# Reshaping a nanobody against a RelE/StbE family toxin

A tryptophan on a strand near the N-terminus was the most distinctive residue of the site studied here. It belonged to a RelE/StbE family addiction module toxin from Pseudomonadota, and the binder was a 123-residue nanobody.

Target sequence: MENKIEWTQKAIRELSKIDRRYHTAIRNKVNQLATFPQVNLDVKHLDGSTYRLRHGDYRIFFQYIEEVPKIIKIQKISRRTSQTYKN

Starting nanobody: EVQLVESGGGVVQPGGSLRLSCAASGFTFSTMRMYWYRQAAGIERELIASISSSGNTYYVDSVKGRFTISRDNSENTMYLQMNSLRAEDTGLYYCAASGLVSVGPLKLYVTYWGQGTLVTVSS

Co-folded model of the target and the binder:
């Protein structure tokens, strides 16, 4: 059974700020998480149920919720060159 | 800005009634499925009722016949009428909304959450 993919308000706002020409590619890459963890994708486990998918210059942060139905919750999108590490 | 704001929670005796409201703004309310969830202390959040954009309702067995979900699309508000309240109904009650939202030409499935309103059923 495939995972249900849902987007948070934050992730929607962040996608909207990205150049339109990348929107379809990002959505299509995210949709491949429907078979997570059985995927051939650039995914890193961060902590708990949180993961990061890399797509081009973008990092897509998601939560994998193993309930019924299984849910991929897209939490955040940022650029790879952003200042994500400080302190 | 999307907001879901619950209200109407409080303290009530077993057998009593409460009416919860969820006021929505910042999205097209009429096209979204709306939900009530509750979370008791130390327990994961559970779905208790939902209502589709066309008004079709769902209830879990533990609340059927006691709770009624409704919506008023003209006021962008969902309600939960809770009757015959029991101690096990105590918890934090969350409003949620889900549906397809347009981002340019894309349709993305989105879920929005409120902050919750506390219901305490005690004698």
């Amino acid at each position: 059974m495939e995972n249900k993919i849902e987007w948070t308000q934050k992730a929607i706002r962040e996608l909207s700020k990205i150049d339109r020409r990348y929107h379809t590619a990002i959505r299509n890459k995210v949709n491949q998480l429907a078979t997570f963890p059985q995927v051939n994708l650039d995914v890193k486990h961060l902590d708990g149920s949180t993961y990061r998918l890399r797509h081009g210059d973008y990092r897509i942060f998601f939560q994998y919720i193993e309930e019924v139905p299984k849910i991929i919750k897209i939490q955040k999108i940022s650029r790879r060159t952003s200042q994500t590490y400080k302190n | 800005e999307v907001q879901l704001v619950e209200s109407g929670g409080g303290v009530v005796q077993p057998g009593g009634s409460l009416r919860l409201s969820c006021a929505a703004s910042g999205f097209t309310f009429s096209t979204m499925r709306m939900y009530w969830y509750r979370q008791a202390a130390g327990i994961e959040r559970e779905l208790i009722a939902s209502i589709s954009s066309s008004g079709n309702t769902y209830y879990v067995d533990s609340v059927k016949g006691r709770f009624t979900i409704s919506r008023d699309n003209s006021e962008n508000t969902m309600y939960l009428q809770m009757n015959s309240l029991r101690a096990e109904d105590t918890g934090l009650y969350y409003c949620a909304a889900s549906g397809l939202v347009s981002v340019g030409p894309l349709k993305l499935y989105v879920t929005y959450w409120g902050q919750g309103t506390l219901v305490t059923v005690s004698s």

Residues are numbered sequentially along each chain, not by an antibody scheme. Every structure and binding outcome below was predicted from a modelled interface, and none was measured.

The target's tryptophan, W7, shared its strand with K4 and E6, while nearby helices presented Q9, I12, L15, S16, H23, T24 and R27. The nanobody met this surface mainly through its CDR3 loop. A script chose the substitutions, and each candidate was built on and compared with the best design so far, called the reference.

## 1. Y109I and T111N

Carrying Y109I and T111N, the nanobody was predicted to bind far worse than the reference. In CDR3, Y109 had rested against target K4 and E6 and hydrogen-bonded to K4, while T111 had touched and hydrogen-bonded to E6. Both had also formed backbone hydrogen bonds with target W7, as paired strands do. The candidate could not be placed reliably on the target, and the effects of its substitutions could not be separated.

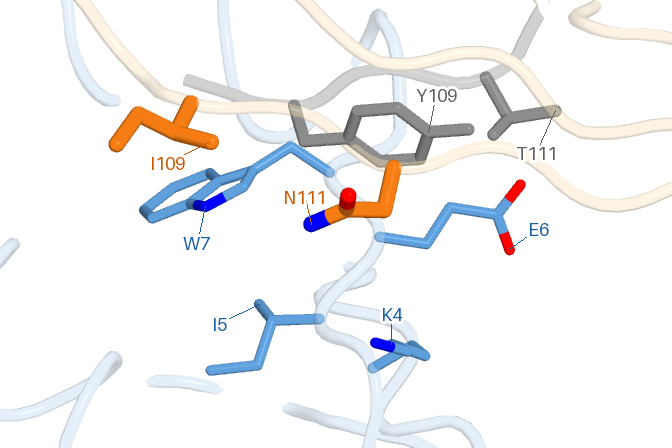
Y109I and T111N are shown near target K4, E6 and W7, with old side chains in gray, new ones in orange and target residues in blue. Dashes in these pictures mark polar contacts in a single prediction; a bond that most other predictions lack is treated as absent in the text.

## 2. Y109M

Benchmarked against the reference, the Y109M variant ranked far lower for predicted binding. Methionine has neither the flat ring that tyrosine had laid against target K4 and E6 nor a hydroxyl for hydrogen bonding. Losing these may have been the cause, although the new pose was too uncertain to show it.

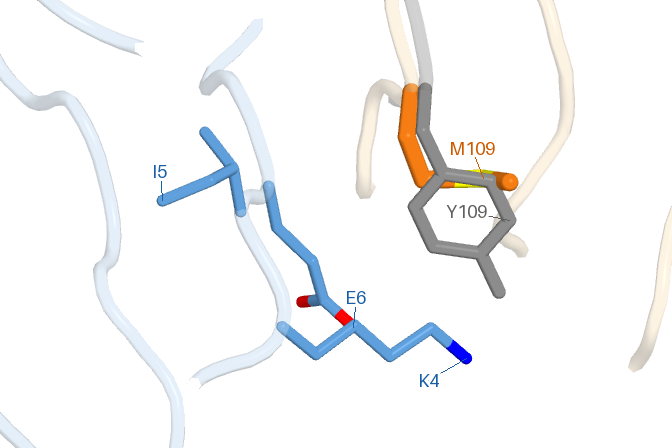
Y109M is shown beside target K4, I5 and E6.

## 3. L108A

Against the reference, L108A was predicted to leave the nanobody a much poorer binder. This CDR3 leucine had nestled against target W7, I12 and R27, bridging the strand and the helices. No dependable pose emerged, but alanine's methyl group was probably too small to fill that space.

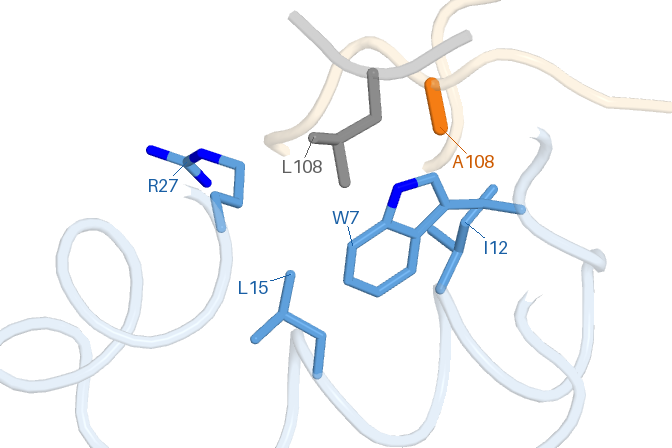
L108A is shown with target W7, I12, L15 and R27.

## 4. Y112Q

Owing to Y112Q, the modelled complex weakened. Y112, at the end of CDR3, had leaned on target Q9. A glutamine could in principle hydrogen-bond with another glutamine, but the model settled on no clear arrangement. A flexible, polar side chain may have offered Q9 a poorer packing surface.

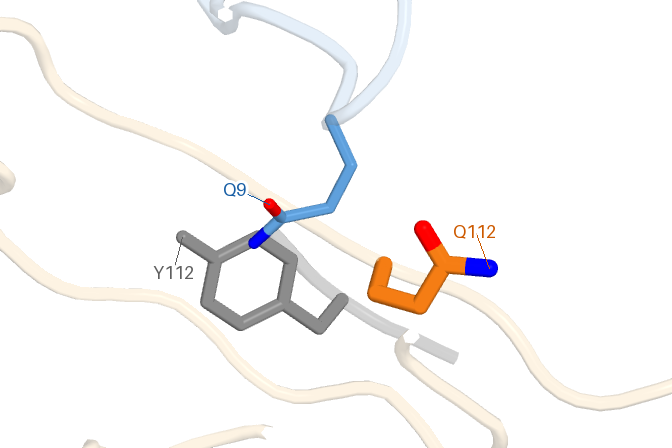
Y112Q is shown next to target Q9.

## 5. K107P

The predicted outcome of K107P was a large loss of binding. K107 in CDR3 had made no lasting contact with the target, and the candidate's placement was uncertain, so contacts did not explain the result. Proline restricts the backbone and removes its amide hydrogen, which may have distorted the loop between binder L106 and L108.

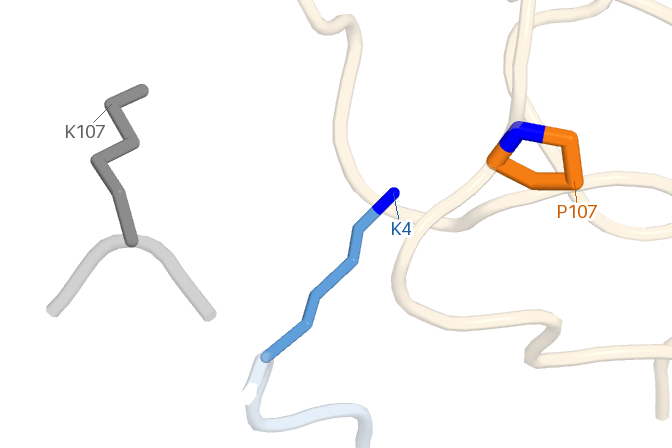
K107P is shown near target K4, with the variant laid onto the reference pose.

## 6. V103I and L108I

The pairing of V103I and L108I was worth a look, because it severely impaired predicted binding. Binder V103 had touched target I12, L15 and S16, close to where binder L108 sat. Both substitutions preserved hydrophobicity, yet no reliable pose remained. This suggested that shape also mattered at one or both positions: isoleucine is larger than valine and branches nearer the backbone than leucine.

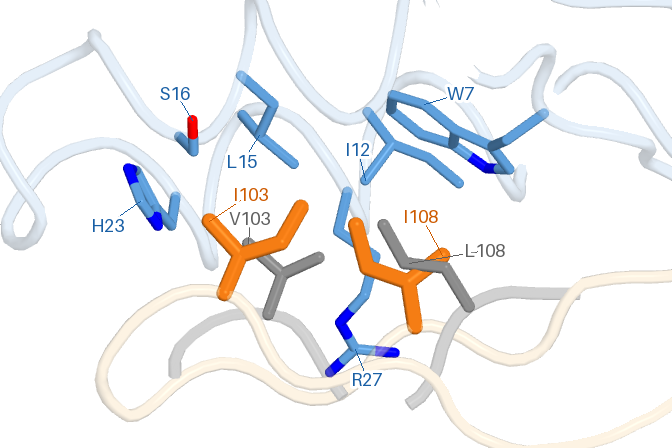
V103I and L108I are shown among target W7, I12, L15, S16, H23 and R27.

## 7. S102E and V103L

With S102E and V103L, the nanobody was expected to bind worse than the reference. In CDR3, S102 had lacked a steady partner, whereas V103 had lain along the target helix bearing I12, L15 and S16. The added charge or the longer hydrophobic side chain could have been responsible, and the uncertain pose did not distinguish them.

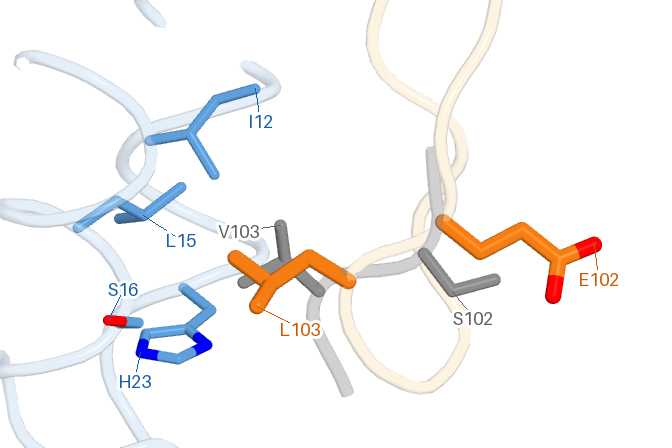
S102E and V103L are shown with target I12, L15, S16 and H23.

## 8. L108V, Y109M and T111H

Compared with the reference, the variant with L108V, Y109M and T111H ranked far lower for computed binding. It shortened the leucine facing target W7, removed the ring beside K4 and put a bulkier residue where threonine had bonded to E6. Its new contacts could not be established. Y109M had been very costly alone, so the result said little about the other substitutions.

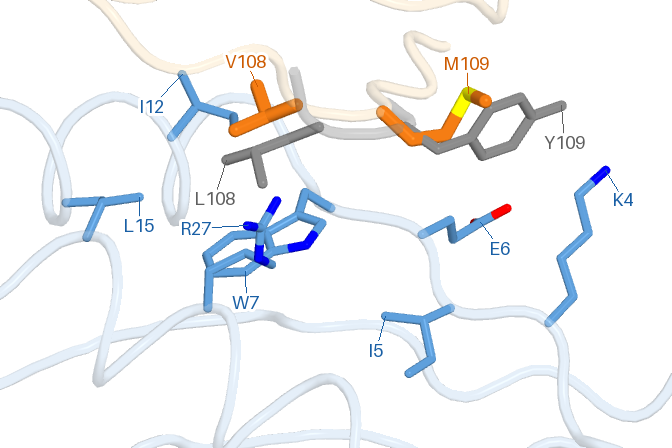
L108V and Y109M are shown near target K4, E6, W7, I12 and R27, with the variant laid onto the reference pose.

## 9. Y109L

Relative to the reference, Y109L was predicted to make the nanobody a poorer binder. The loss was smaller than with methionine, though again there was no trustworthy pose. Neither aliphatic residue matched tyrosine, suggesting that hydrophobic bulk alone was not enough beside target K4 and E6.

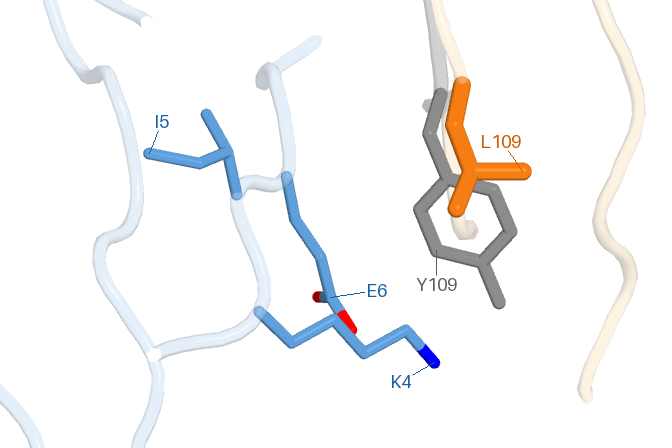
Y109L is shown alongside target K4, I5 and E6.

## 10. L106N and Y109H

With L106N and Y109H, the modelled complex weakened greatly. L106 in CDR3 had rested on target H23 and R27, and asparagine would offer them less nonpolar surface. Histidine kept a ring at binder position 109 but lacked tyrosine's reach. Either change could have contributed, and the model gave no firm placement. The starting design remained the reference.

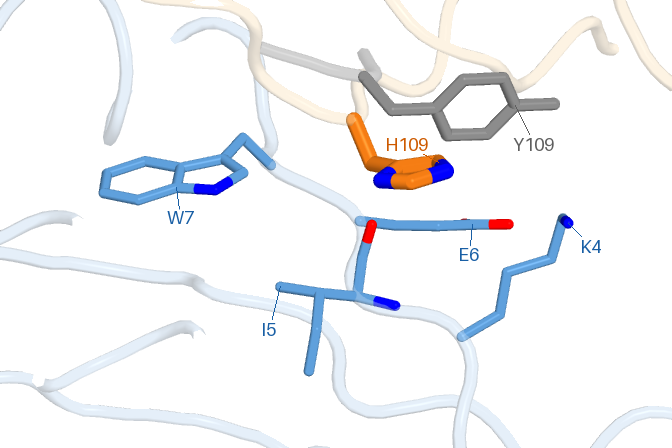
Y109H is shown with target K4, I5, E6 and W7.

## 11. T111V

The predicted outcome of T111V was a gain in binding. Valine resembles threonine in shape, with a methyl in place of the hydroxyl. It gave up the hydrogen bond to target E6 but kept both the packing against E6 and the backbone bond with W7. A hydroxyl must shed water to enter an interface, so the lost bond may not have repaid that cost. Valine also suits an extended backbone. This candidate became the reference.

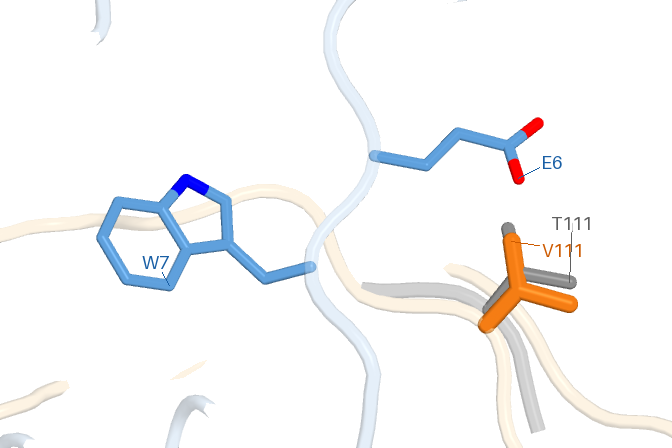
T111V is shown beside target E6 and W7.

## 12. L106I, V110L and V111L

The combination of L106I, V110L and V111L merited a look, because it sharply reduced predicted binding. I106 touched target H23, T24 and R27, as leucine had in the reference. Position 110 in CDR3 moved from target W7 and I12 to T8, Q9 and I12, while L111 kept its backbone bond with W7 but no longer lay against E6.

The whole pose shifted. Binder Y109 lost its hold on target K4, binder Y35 and S98 gained hydrogen bonds to target E6, and binder Y58 reached target V68. Binder E44 also moved away from the like-charged target E67. These apparent gains did not compensate, perhaps because the larger leucines fitted poorly along the strand.

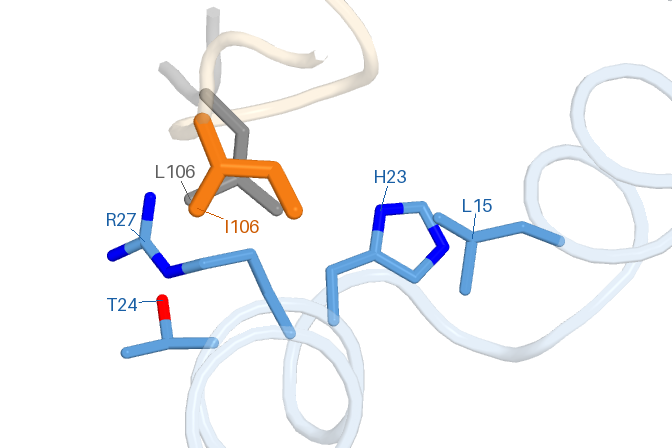
L106I is shown with target L15, H23, T24 and R27.

## 13. L106F, L108N and Y112F

Carrying L106F, L108N and Y112F, the nanobody was predicted to bind far worse than the reference. L106 had contacted target H23, T24 and R27, L108 had covered W7 and I12, and Y112 had met Q9. No convincing pose was found. A polar asparagine facing W7 and I12 was a plausible cause, given the result for L108A, but it was not tested alone.

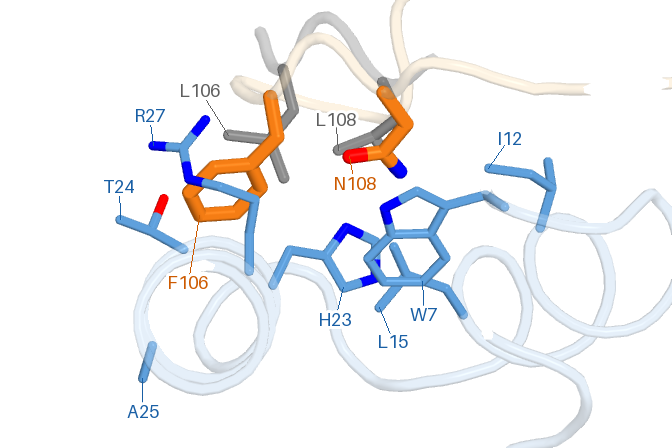
L106F and L108N are shown near target W7, I12, H23, T24 and R27, with the variant laid onto the reference pose.

## 14. S102P and Y112I

Set against the reference, the variant with S102P and Y112I ranked higher for predicted binding. Isoleucine took over tyrosine's contact with target Q9, so a ring was not essential there. P102, like the serine before it, had no steady target partner, though it may have stiffened the loop.

Elsewhere, binder V103 and P105 picked up contacts with target S16 and H23 respectively, and binder W113 formed a backbone hydrogen bond to Q9. Binder L108 lost touch with target I12, and binder E44 drew away from target E67. Neither substitution could be credited alone, and both joined T111V in the new reference.

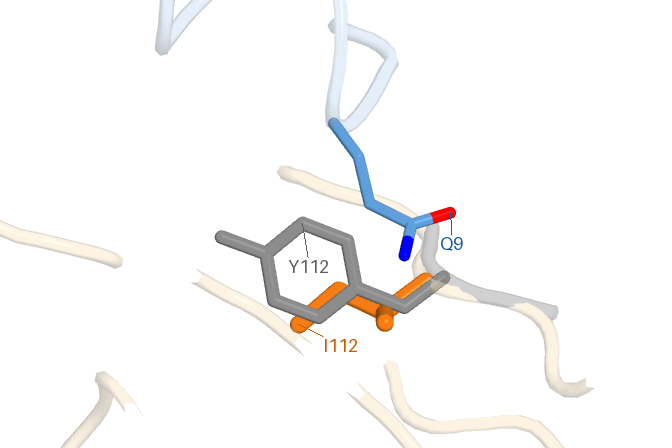
Y112I is shown next to target Q9.

## 15. V101W, V103L and V110T

Against the reference, V101W, V103L and V110T were predicted to leave the nanobody a better binder. V101 in CDR3 had only grazed target I12, whereas tryptophan's broad ring lay against Q9 and I12. L103 kept valine's contacts with target L15 and S16 and exchanged I12 for H23. T110 traded packing on target W7 and I12 for hydrogen bonds to Q9 and the W7 backbone.

Binder L108 regained target I12, while binder P105 left target H23. The backbone bonds from binder V2 to target Q9 and from binder V111 to target W7 also disappeared. The substitutions may have complemented one another, with tryptophan covering I12 as the others moved off it. All three were carried forward.

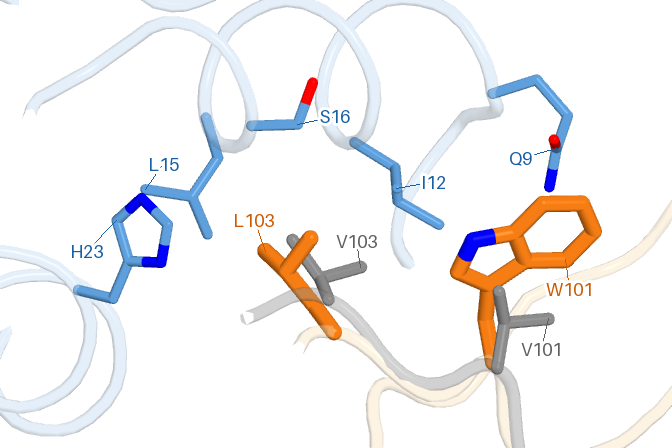
V101W and V103L are shown among target Q9, I12, L15, S16 and H23.

## 16. W101V and V111T

Owing to W101V and V111T, the computed complex weakened. Both restored starting residues. Valine at 101 lost target Q9 and only brushed I12, while threonine at 111 replaced packing on target E6 with a hydrogen bond. The result agreed with the earlier preference for valine at 111, but it did not isolate the tryptophan's contribution. The reference was kept.

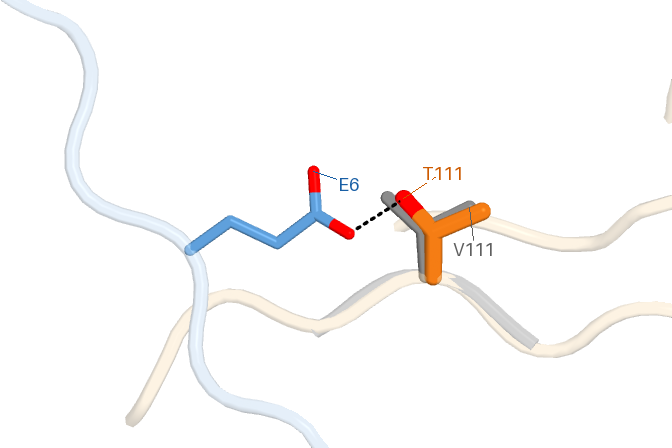
V111T is shown beside target E6.

## The resulting design

Candidate 15 was the best overall, and its predicted binding was far better than that of the start. It carried V101W, S102P, V103L, V110T, T111V and Y112I, all in CDR3, and its interface was modelled with confidence.

Final sequence: EVQLVESGGGVVQPGGSLRLSCAASGFTFSTMRMYWYRQAAGIERELIASISSSGNTYYVDSVKGRFTISRDNSENTMYLQMNSLRAEDTGLYYCAASGLWPLGPLKLYTVIWGQGTLVTVSS

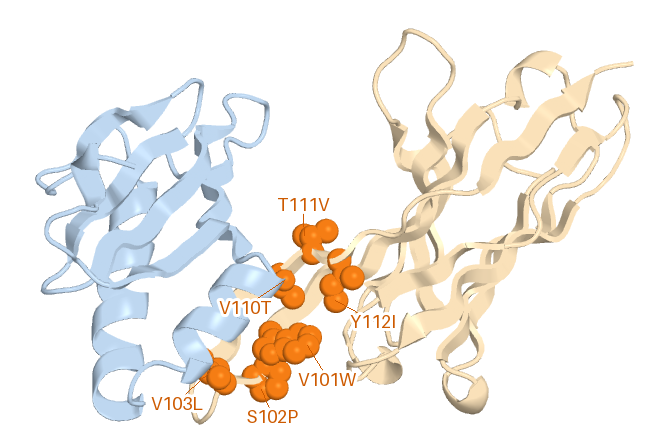
The whole final complex is shown with the target in pale blue, the binder in pale orange and the side chains that differ from the start as orange spheres.

## What this target wanted from a binder

Along the target's strand, the predictions favored leucine at binder position 108 against W7 and I12, tyrosine at 109 against K4 and E6 with its backbone bonded to W7, and valine at 111 against E6. Single substitutions supported each of these choices.

Toward the target's helices, they favored tryptophan at binder position 101 over Q9 and I12, leucine at 103 against L15, S16 and H23, and leucine at 106 against H23 and R27. Binder T110 supplied hydrogen bonds to Q9 and the W7 backbone, while binder I112 and framework V2 gave Q9 nonpolar neighbours. These preferences, like proline at 102, were less certain because none was isolated.

The predictions disfavored alanine at 108, aliphatic replacements for Y109, proline at 107 and glutamine at 112. Combinations that put asparagine in place of the contacting leucines, or enlarged both 110 and 111, also fared poorly. Overall, the models favored side chains that fitted closely around target W7, Q9 and I12, and an added hydrogen bond did not by itself ensure better predicted binding.